# A nanobody against a MerR family regulator

A glutamate on one of the target's helices was the most distinctive residue of this site, with arginines from both CDR1 and CDR2 of the starting nanobody converging on it. The target was a MerR family transcriptional regulator from a Gammaproteobacteria bacterium, possibly just one domain of the protein.

Target sequence: MASTPKQTLTGLILDDNCLFTLDEMSKACAVRIEFIIELVDEGIVEPMQRQRKQSQWSFTGRSMLRVRKARRLQQDLGINLAGIALVLDMLEENERLRERLSRLL

Starting nanobody: QVKLQESGGGLVQPGGSLRLSCASSVPISRFNRMGWYRQAPGKQRELVAGIRDNGDTRYADSVKGRFTISRDDAKNTVFLQMNSLTTEDTAVYYCNAIVISPGDVSQYWGQGTQVTVSS

Co-folded model of the target and the binder:
């Protein structure tokens, strides 16, 4: 239904089966690899195999969306990574609550 | 404009084989990944097999050893060879392609082809 394939991130399967390497994440999000590593260190994104070498890390499409949002927040608001983490968690909780509300109405 | 066209689906008996094809309207060398997903009634669409531009392949655990994904750049086509089919492989199979560009990810889907495994 809403998973049309024509738009950039529209229709991307946001689950554990659509995995991206660190290099692919860097390219797709237009950020330095070091930025993504900082996001992992802050717990903002989590690779599937955190305990393995960075070259073996893989990320979901959901993680890609979080990296893109983190980039926008840093660029637009200039807040530090701890602040970005808080904002992202709050936005996702807000969306979850809205989805629950829409099912009750 | 990228268009993906699946073919090769159909009805087959358990233990049989099918070969799915996905023809692309543009050179498949432009895609960072191509793959096959499937969706059975009442279930979520799941990855079956994928192939990256560097040739690396990936398979769902349920199909490892039975299915083989391959690509033919000259024909702009990706194939899925499905052997030793069981009724649990019955699903609509979708071709998928992903382009990763600086700052962007584009995803394309075919219309799907039905695979039915039954006696």
């Amino acid at each position: 239904m809403a998973s049309t394939p024509k738009q950039t991130l529209t229709g991307l399967i946001l689950d554990d089966n659509c995995l991206f390497t660190l290099d692919e994440m860097s390219k797709a999000c237009a950020v330095r690899i070091e930025f993504i590593i900082e996001l992992v260190d802050e717990g903002i994104v989590e690779p599937m195999q955190r305990q393995r070498k960075q070259s073996q890390w893989s990320f979901t499409g959901r993680s890609m969306l979080r990296v893109r949002k983190a980039r926008r927040l840093q660029q637009d608001l200039g807040i530090n990574l701890a602040g970005i983490a808080l904002v992202l968690d709050m936005l996702e909780e807000n969306e979850r609550l809205r989805e629950r509300l829409s099912r009750l109405l | 404009q990228v268009k993906l066209q699946e073919s090769g689906g159909g009805l087959v008996q358990p233990g049989g084989s099918l070969r799915l094809s996905c023809a692309s309207s543009v050179p498949i060398s432009r895609f960072n990944r191509m793959g096959w997903y499937r969706q059975a009634p009442g279930k979520q669409r799941e990855l079956v097999a994928g192939i990256r531009d560097n040739g690396d392949t990936r398979y769902a655990d349920s199909v490892k050893g039975r299915f083989t994904i391959s690509r033919d750049d000259a024909k702009n086509t990706v194939f899925l060879q499905m052997n030793s089919l069981t009724t649990e492989d019955t699903a609509v199979y979708y071709c998928n392609a992903i382009v990763i560009s600086p700052g962007d990810v584009s995803q394309y889907w075919g219309q799907g082809t039905q695979v039915t495994v039954s006696s």

All structures and outcomes here were computed, not measured, and real binding may differ. Numbering runs sequentially along each chain, without an antibody scheme. Each trial made substitutions in the parent, the best binder up to that point.

That glutamate, the target's Glu24, formed salt bridges with binder Arg33 and Arg52. CDR3 lay along the same helix, against the target's Lys27 and Ala28, and reached its Met64 and Arg68.

## The Glu24 helix and its surroundings

For trial 1, consider R33W/I98L, which tended to leave predicted binding alone. Binder Arg33 had paired with the target's Glu24, packed on Phe20 and hydrogen-bonded to the Leu19 backbone, whereas tryptophan only rested on Cys18. However, binder Leu98 now met the target's Phe20, and binder Arg52 took over the bond to Leu19. These replacements may have offset the losses. The parent stayed.

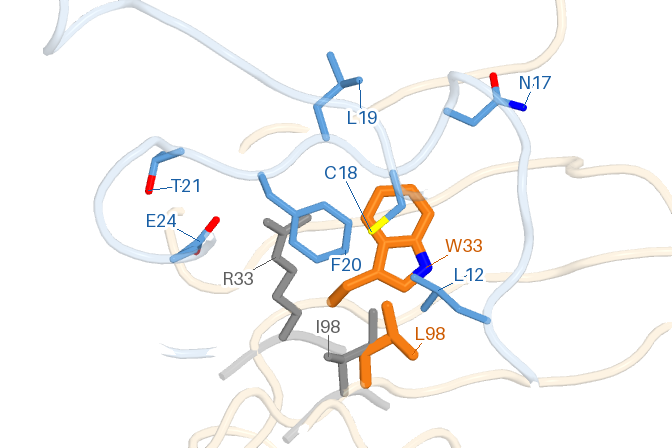
R33W/I98L near the target's Cys18, Phe20 and Glu24, with old side chains gray, new ones orange and target residues blue. Dashes in these pictures mark polar contacts in a single prediction; the text goes by what most predictions agree on, which may be fewer bonds.

In trial 2, G103K/D104N sharply lowered predicted binding and was dropped. Binder Gly103 and Asp104 had used their backbones to hydrogen-bond with the target's Lys27 and Ala28, and Gly103 also bonded to its Arg68. The variant could not be placed reliably. A lysine so near that arginine may have been repelled, although neither substitution was tested alone.

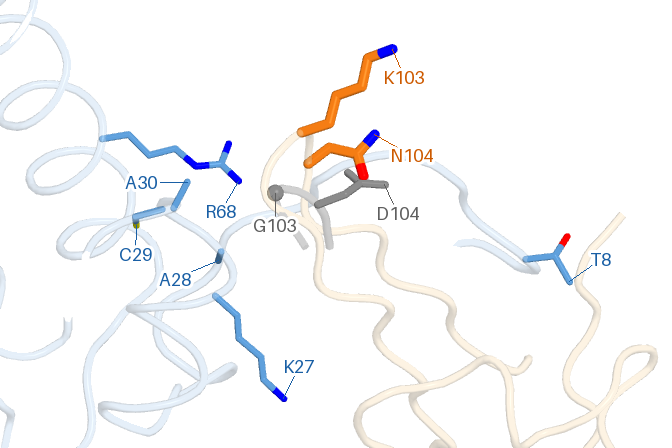
G103K/D104N beside the target's Lys27, Ala28 and Arg68.

With R52S/S106L, in trial 3, the binder likely ranked below the parent and was set aside. Serine, short and neutral, could not keep the salt bridge from binder position 52 to the target's Glu24. Binder Leu106 found the target's Thr8, but the nanobody shifted, and CDR3 lost its packing on Phe20 and a backbone bond to Lys27. This suggested that Arg52 helped hold the orientation.

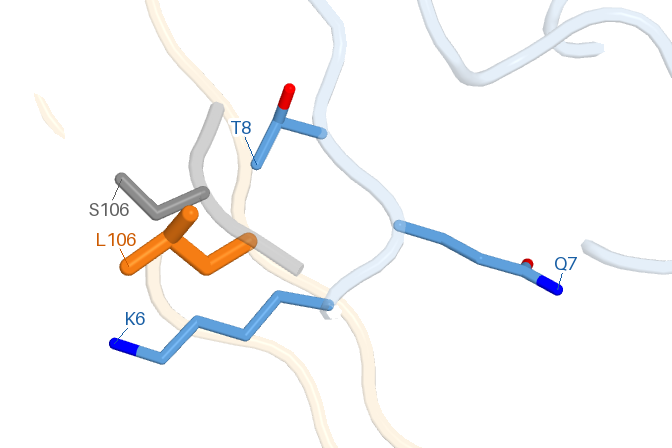
S106L near the target's Lys6, Gln7 and Thr8.

Trial 4, R33Q/I100R in CDR1 and CDR3, greatly weakened modelled binding and was discarded. Binder Ile100 had nestled among the target's Phe20, Glu24, Lys27 and Ala28, and no dependable arrangement emerged without it and Arg33. A long, charged arginine plausibly fitted badly against that ring, methyl group and neighboring lysine.

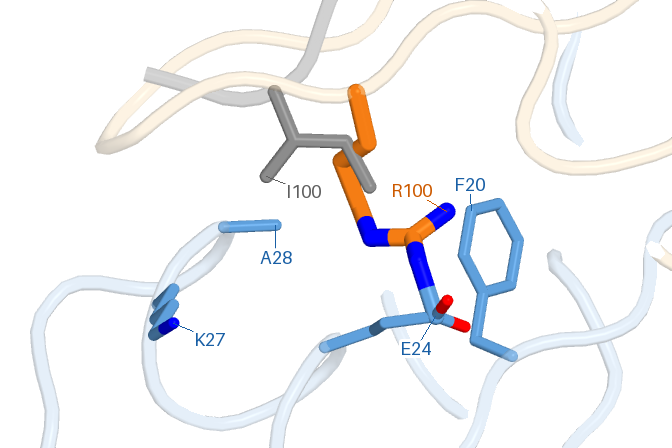
I100R among the target's Phe20, Glu24, Lys27 and Ala28.

The R33Q/G103D variant of trial 5 was predicted to bind more avidly than the parent. Binder Gln33 kept the bond to the target's Leu19 backbone and met Glu24 with a neutral hydrogen bond. Binder Asp103 retained the backbone link to the target's Lys27, packed on Ala30 and formed salt bridges with Arg68 and Arg71, an apparently good match of charges. Either substitution could have supplied the gain, but the acceptance of Gln33 pointed to I100R as the trouble in trial 4. This variant became the parent.

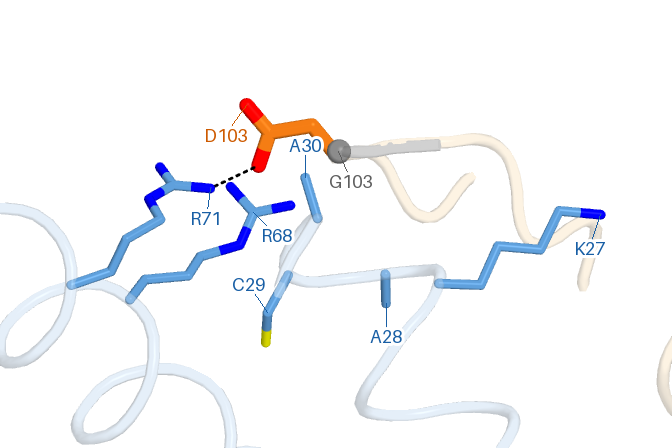
G103D beside the target's Ala30, Arg68 and Arg71.

## CDR3 between Met64 and the target's N-terminal segment

For trial 6, consider D104N/Q107E, which tended to improve predicted binding and was carried forward. Binder Asn104 kept the backbone bond to the target's Ala28, an interaction that needs no side-chain charge. Binder Gln107 had bonded to the target's Gln7 backbone and packed on Leu12, while glutamate only grazed Gln7. Packing on the target's Lys6 and Lys27 also receded, so the contacts did not explain the gain. The tolerance of Asn104 did cast suspicion on Lys103 in trial 2.

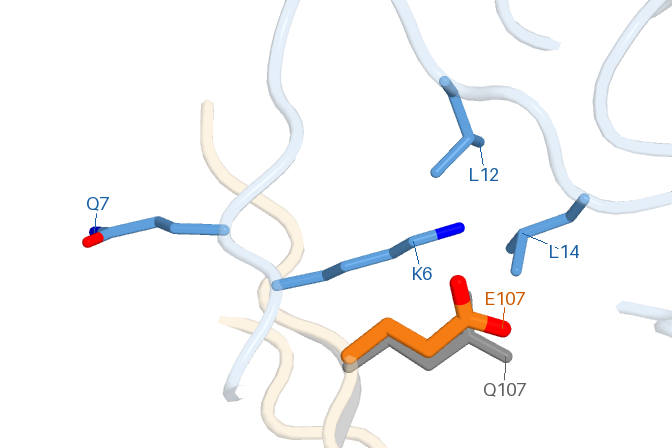
Q107E near the target's Lys6, Gln7 and Leu12.

In trial 7, V105N/Y108L cut computed binding steeply and was rejected. Binder Val105 had packed on the target's Met64, whereas Tyr108 had no consistent partner. The variant found no convincing placement, perhaps because a polar amide is costly to bury against methionine.

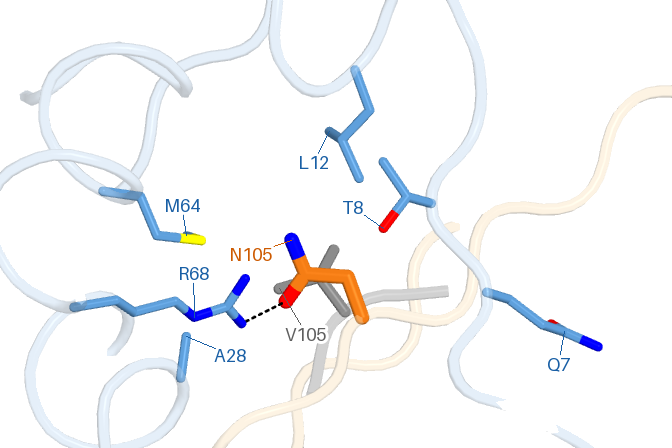
V105N near the target's Leu12, Ala28 and Met64.

With V105N/E107D, in trial 8, the binder likely ranked far below the parent, which was retained. Again the packing of binder Val105 on the target's Met64 gave way to an unresolved complex. Binder Glu107 had little contact to lose, so the substitution shared with trial 7 was the likelier cause.

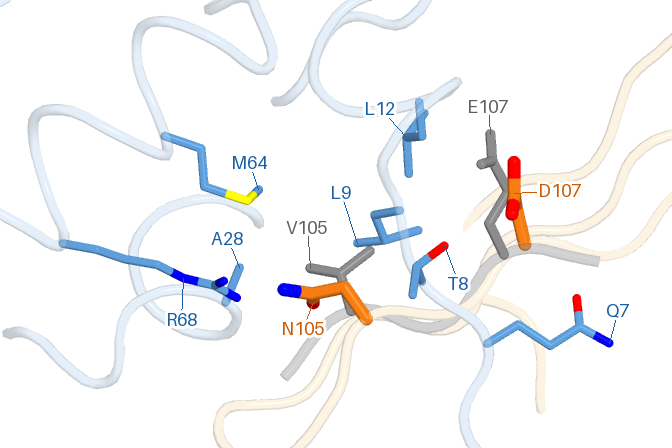
V105N/E107D near the target's Gln7, Leu12 and Met64.

Trial 9, S106Q/E107V late in CDR3, weakened predicted binding and was not kept. Binder Ser106 had packed on the target's Gln7, but glutamine merely brushed Thr8. Binder Val107 skimmed the target's Gln7, Ile13 and Cys18, and in the framework Tyr37 replaced Leu47 against the target's Asn17. These small rearrangements offered no clear reason for the decline.

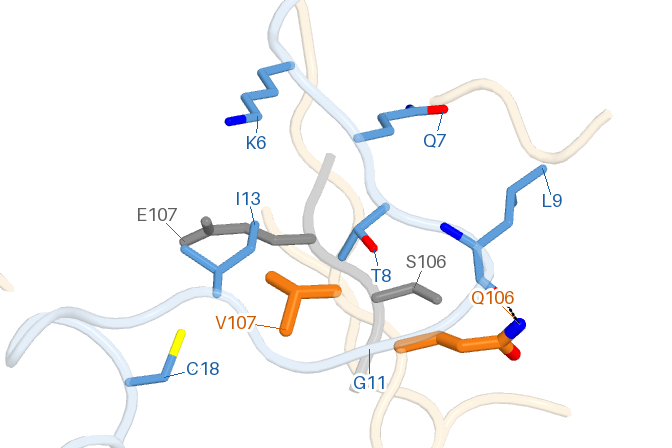
S106Q/E107V near the target's Gln7, Thr8, Ile13 and Cys18.

The I98L/V105R variant of trial 10 was expected to bind far less avidly than the parent and went no further. No trustworthy complex was obtained. Binder Ile98 had hardly reached the target's Cys18, and leucine had been tolerated there in trial 1. Suspicion therefore fell on the bulky, charged Arg105, which replaced the binder's nonpolar contact with the target's Met64.

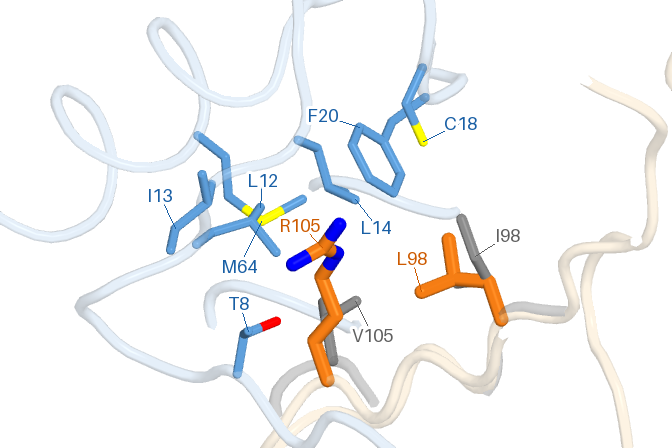
I98L/V105R laid onto the parent's pose, near the target's Cys18, Phe20 and Met64.

## CDR2 at Glu24 and the CDR3 tip at Arg68 and Arg71

For trial 11, consider R52S/S101F, which tended to worsen predicted binding severely, leaving the parent in place. Binder Arg52 had by now combined its salt bridge to the target's Glu24 with a bond to the Leu19 backbone and packing on Thr21. Binder Ser101 had only grazed the target's Lys27 and Ala28. The variant's position was uncertain. Losing the arginine fitted the decline in trial 3, though the large phenylalanine may have contributed.

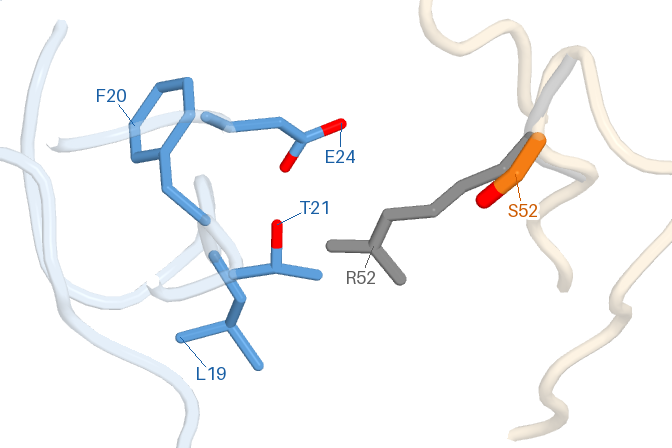
R52S beside the target's Leu19, Thr21 and Glu24.

In trial 12, D103G/N104D kept predicted binding steady, and the parent stood. Restoring these starting residues removed the salt bridges to the target's Arg68 and Arg71 but preserved the backbone bonds to Lys27 and Ala28. Binder Pro102, Val105 and Glu107 gained packing on the target's Lys27, Ala28 and Ile13, respectively. The salt bridges thus appeared dispensable, and the earlier gains may have owed more to R33Q and Q107E.

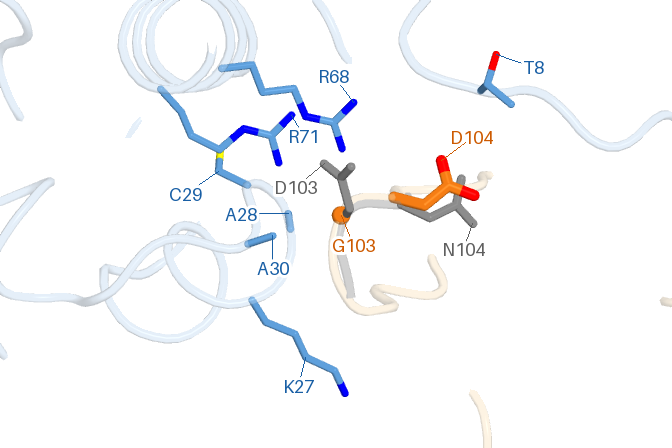
D103G/N104D near the target's Lys27, Ala28, Arg68 and Arg71.

With R52I/D103F, in trial 13, the binder likely ranked far below the parent and was abandoned. Hydrophobic residues replaced both the binder arginine facing the target's Glu24 and the aspartate facing its Arg68 and Arg71, and no credible binding mode remained. Isoleucine could supply neither charge nor side-chain hydrogen bonds, and phenylalanine may have crowded the CDR3 tip.

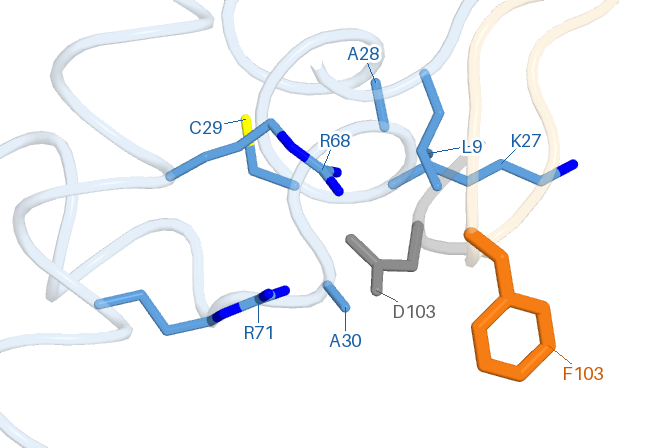
D103F laid onto the parent's pose, near the target's Ala30, Arg68 and Arg71.

Trial 14, D103E/N104W at the CDR3 tip, weakened modelled binding and was passed over. Binder Glu103 kept the salt bridge to the target's Arg71 but lost Arg68 and Ala30, and its backbone bond moved from Lys27 to Ala28. Binder Trp104 gave up its own bond to the target's Ala28 and lay on Lys6 and Gln7. The larger side chains seemed to have pulled the backbone out of register.

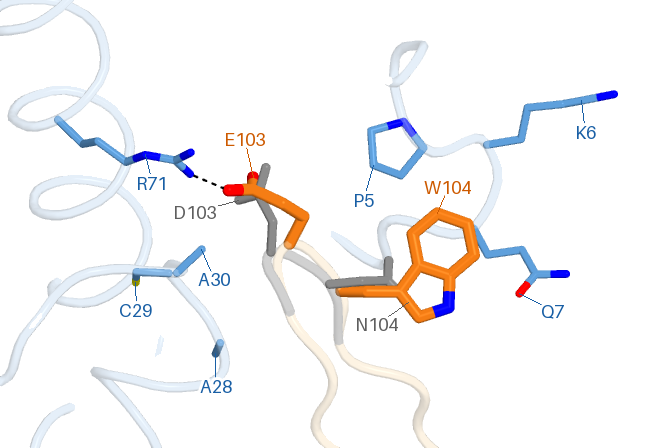
D103E/N104W near the target's Lys6, Gln7, Ala28 and Arg71.

The R52K/E107D variant of trial 15 was predicted to bind much less avidly than the parent and was dropped. Although both substitutions conserved charge, the complex was poorly defined. Lysine lacks the broad guanidinium group of binder Arg52 and may have been unable to engage the target's Glu24 and Leu19 together. Yet binder Asp107 had also featured in trial 8, so it could not be cleared.

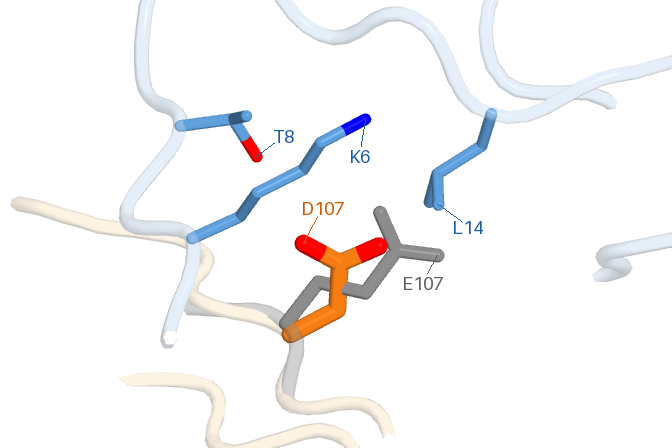
E107D laid onto the parent's pose, near the target's Lys6, Thr8 and Leu14.

For trial 16, consider D103S/V105H, which tended to worsen computed binding greatly and was rejected. No reliable placement was found. Serine removed the binder's charge pairing with the target's Arg68 and Arg71, but glycine had done that at little cost in trial 12. The likelier problem was a polar histidine ring where binder Val105 had met the target's Met64.

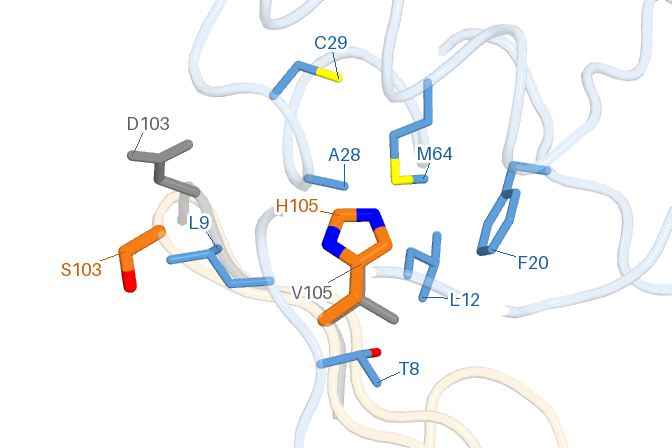
D103S/V105H laid onto the parent's pose, near the target's Phe20, Ala28 and Met64.

In trial 17, R52Y/N104E lowered predicted binding drastically, so the parent stayed. The variant had no well-supported position on the target. Tyrosine could not reproduce the salt bridge from binder Arg52 to the target's Glu24. Glutamate at binder position 104 might also have disturbed the backbone bond to the target's Ala28, although the shorter aspartate had been accepted.

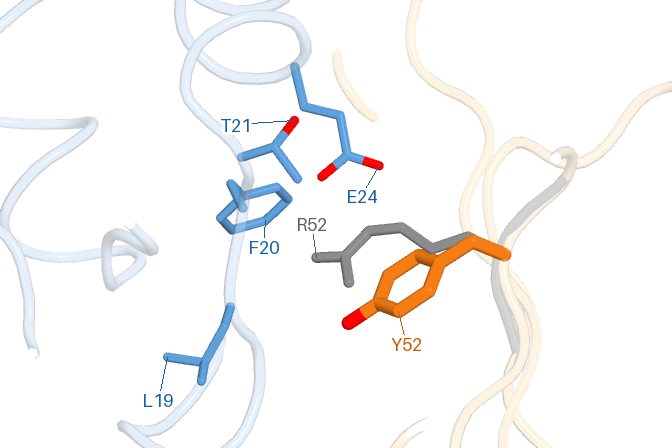
R52Y laid onto the parent's pose, beside the target's Leu19, Thr21 and Glu24.

## CDR3 along Lys27 and Ala28

With S101Q/D103G, in trial 18, the binder likely ranked alongside the parent and did not replace it. Binder Gln101, like serine, made only glancing contact with the target's Lys27 and Ala28. Binder Gly103 again gave up the salt bridges while keeping the backbone bond to Lys27, and binder Ile98 and Val105 gained packing on the target's Cys18 and Ala28. Backbone fit again seemed to matter more here than charge pairing.

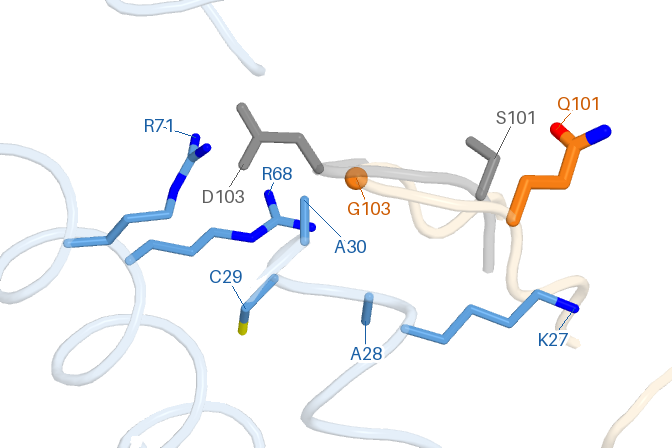
S101Q/D103G near the target's Lys27, Ala28, Arg68 and Arg71.

Trial 19, I100V/S101V in CDR3, strengthened predicted binding and was adopted. Binder Val100 preserved the isoleucine's packing on the target's Phe20, Glu24, Lys27 and Ala28, along with its backbone bond to Lys27. Binder Val101 remained peripheral. Elsewhere in the binder, Pro102 regained the target's Lys27, and Asn32 took over from Gln33 in hydrogen-bonding to Glu24. The valines may have seated the loop better, but their contributions could not be separated.

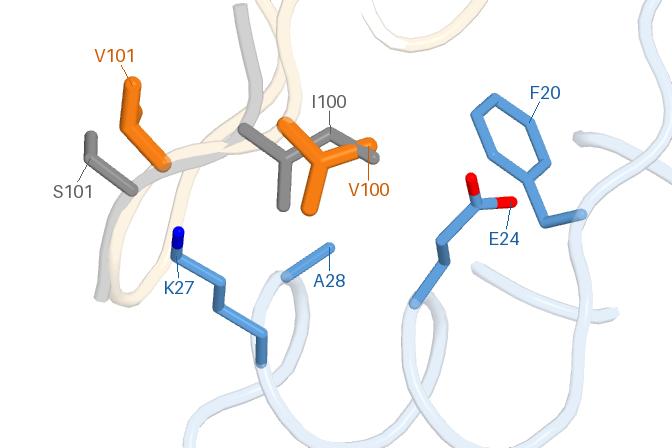
I100V/S101V beside the target's Phe20, Glu24, Lys27 and Ala28.

## The assembled interface

The best design came from trial 19 and carried R33Q/I100V/S101V/G103D/D104N/Q107E. Its predicted binding was far better than that of the starting nanobody, though the interface was modelled with only moderate confidence.

Final nanobody: QVKLQESGGGLVQPGGSLRLSCASSVPISRFNQMGWYRQAPGKQRELVAGIRDNGDTRYADSVKGRFTISRDDAKNTVFLQMNSLTTEDTAVYYCNAIVVVPDNVSEYWGQGTQVTVSS

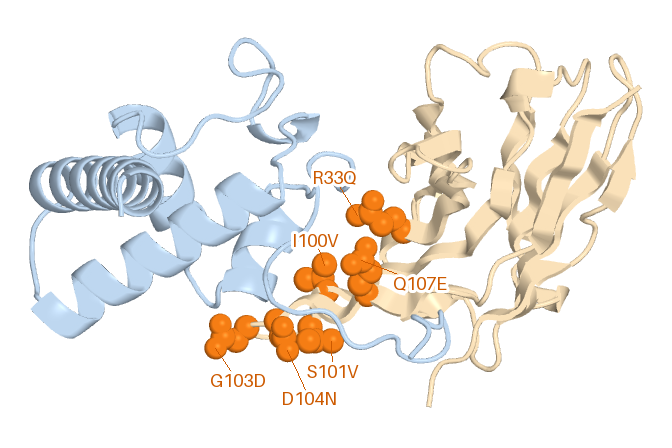
The whole final complex, with the target pale blue, the binder pale orange and side chains that differ from the start as orange spheres.

The predictions favored arginine at binder position 52, engaging the target's Glu24 and Leu19 backbone, with neutral polar groups at binder positions 32 and 33 alongside it. They also favored compact, branched hydrophobic side chains: valine or isoleucine at 100, against the target's Phe20, Lys27 and Ala28, and valine at 105, against its Phe20 and Met64.

Between these, the CDR3 tip did best with residues that preserved its backbone bonds to the target's Lys27 and Ala28: aspartate or glycine at 103, and asparagine or aspartate at 104. Salt bridges to the target's Arg68 and Arg71 appeared optional. Valine at binder position 101 and glutamate at 107 belonged to favored designs, despite making little direct contact.

Because substitutions came in pairs, the cautions remain inferences. The predictions argued against replacing binder Arg52, even with lysine, and against arginine at 100, polar or charged residues at 105, and long or bulky side chains at 103 and 104.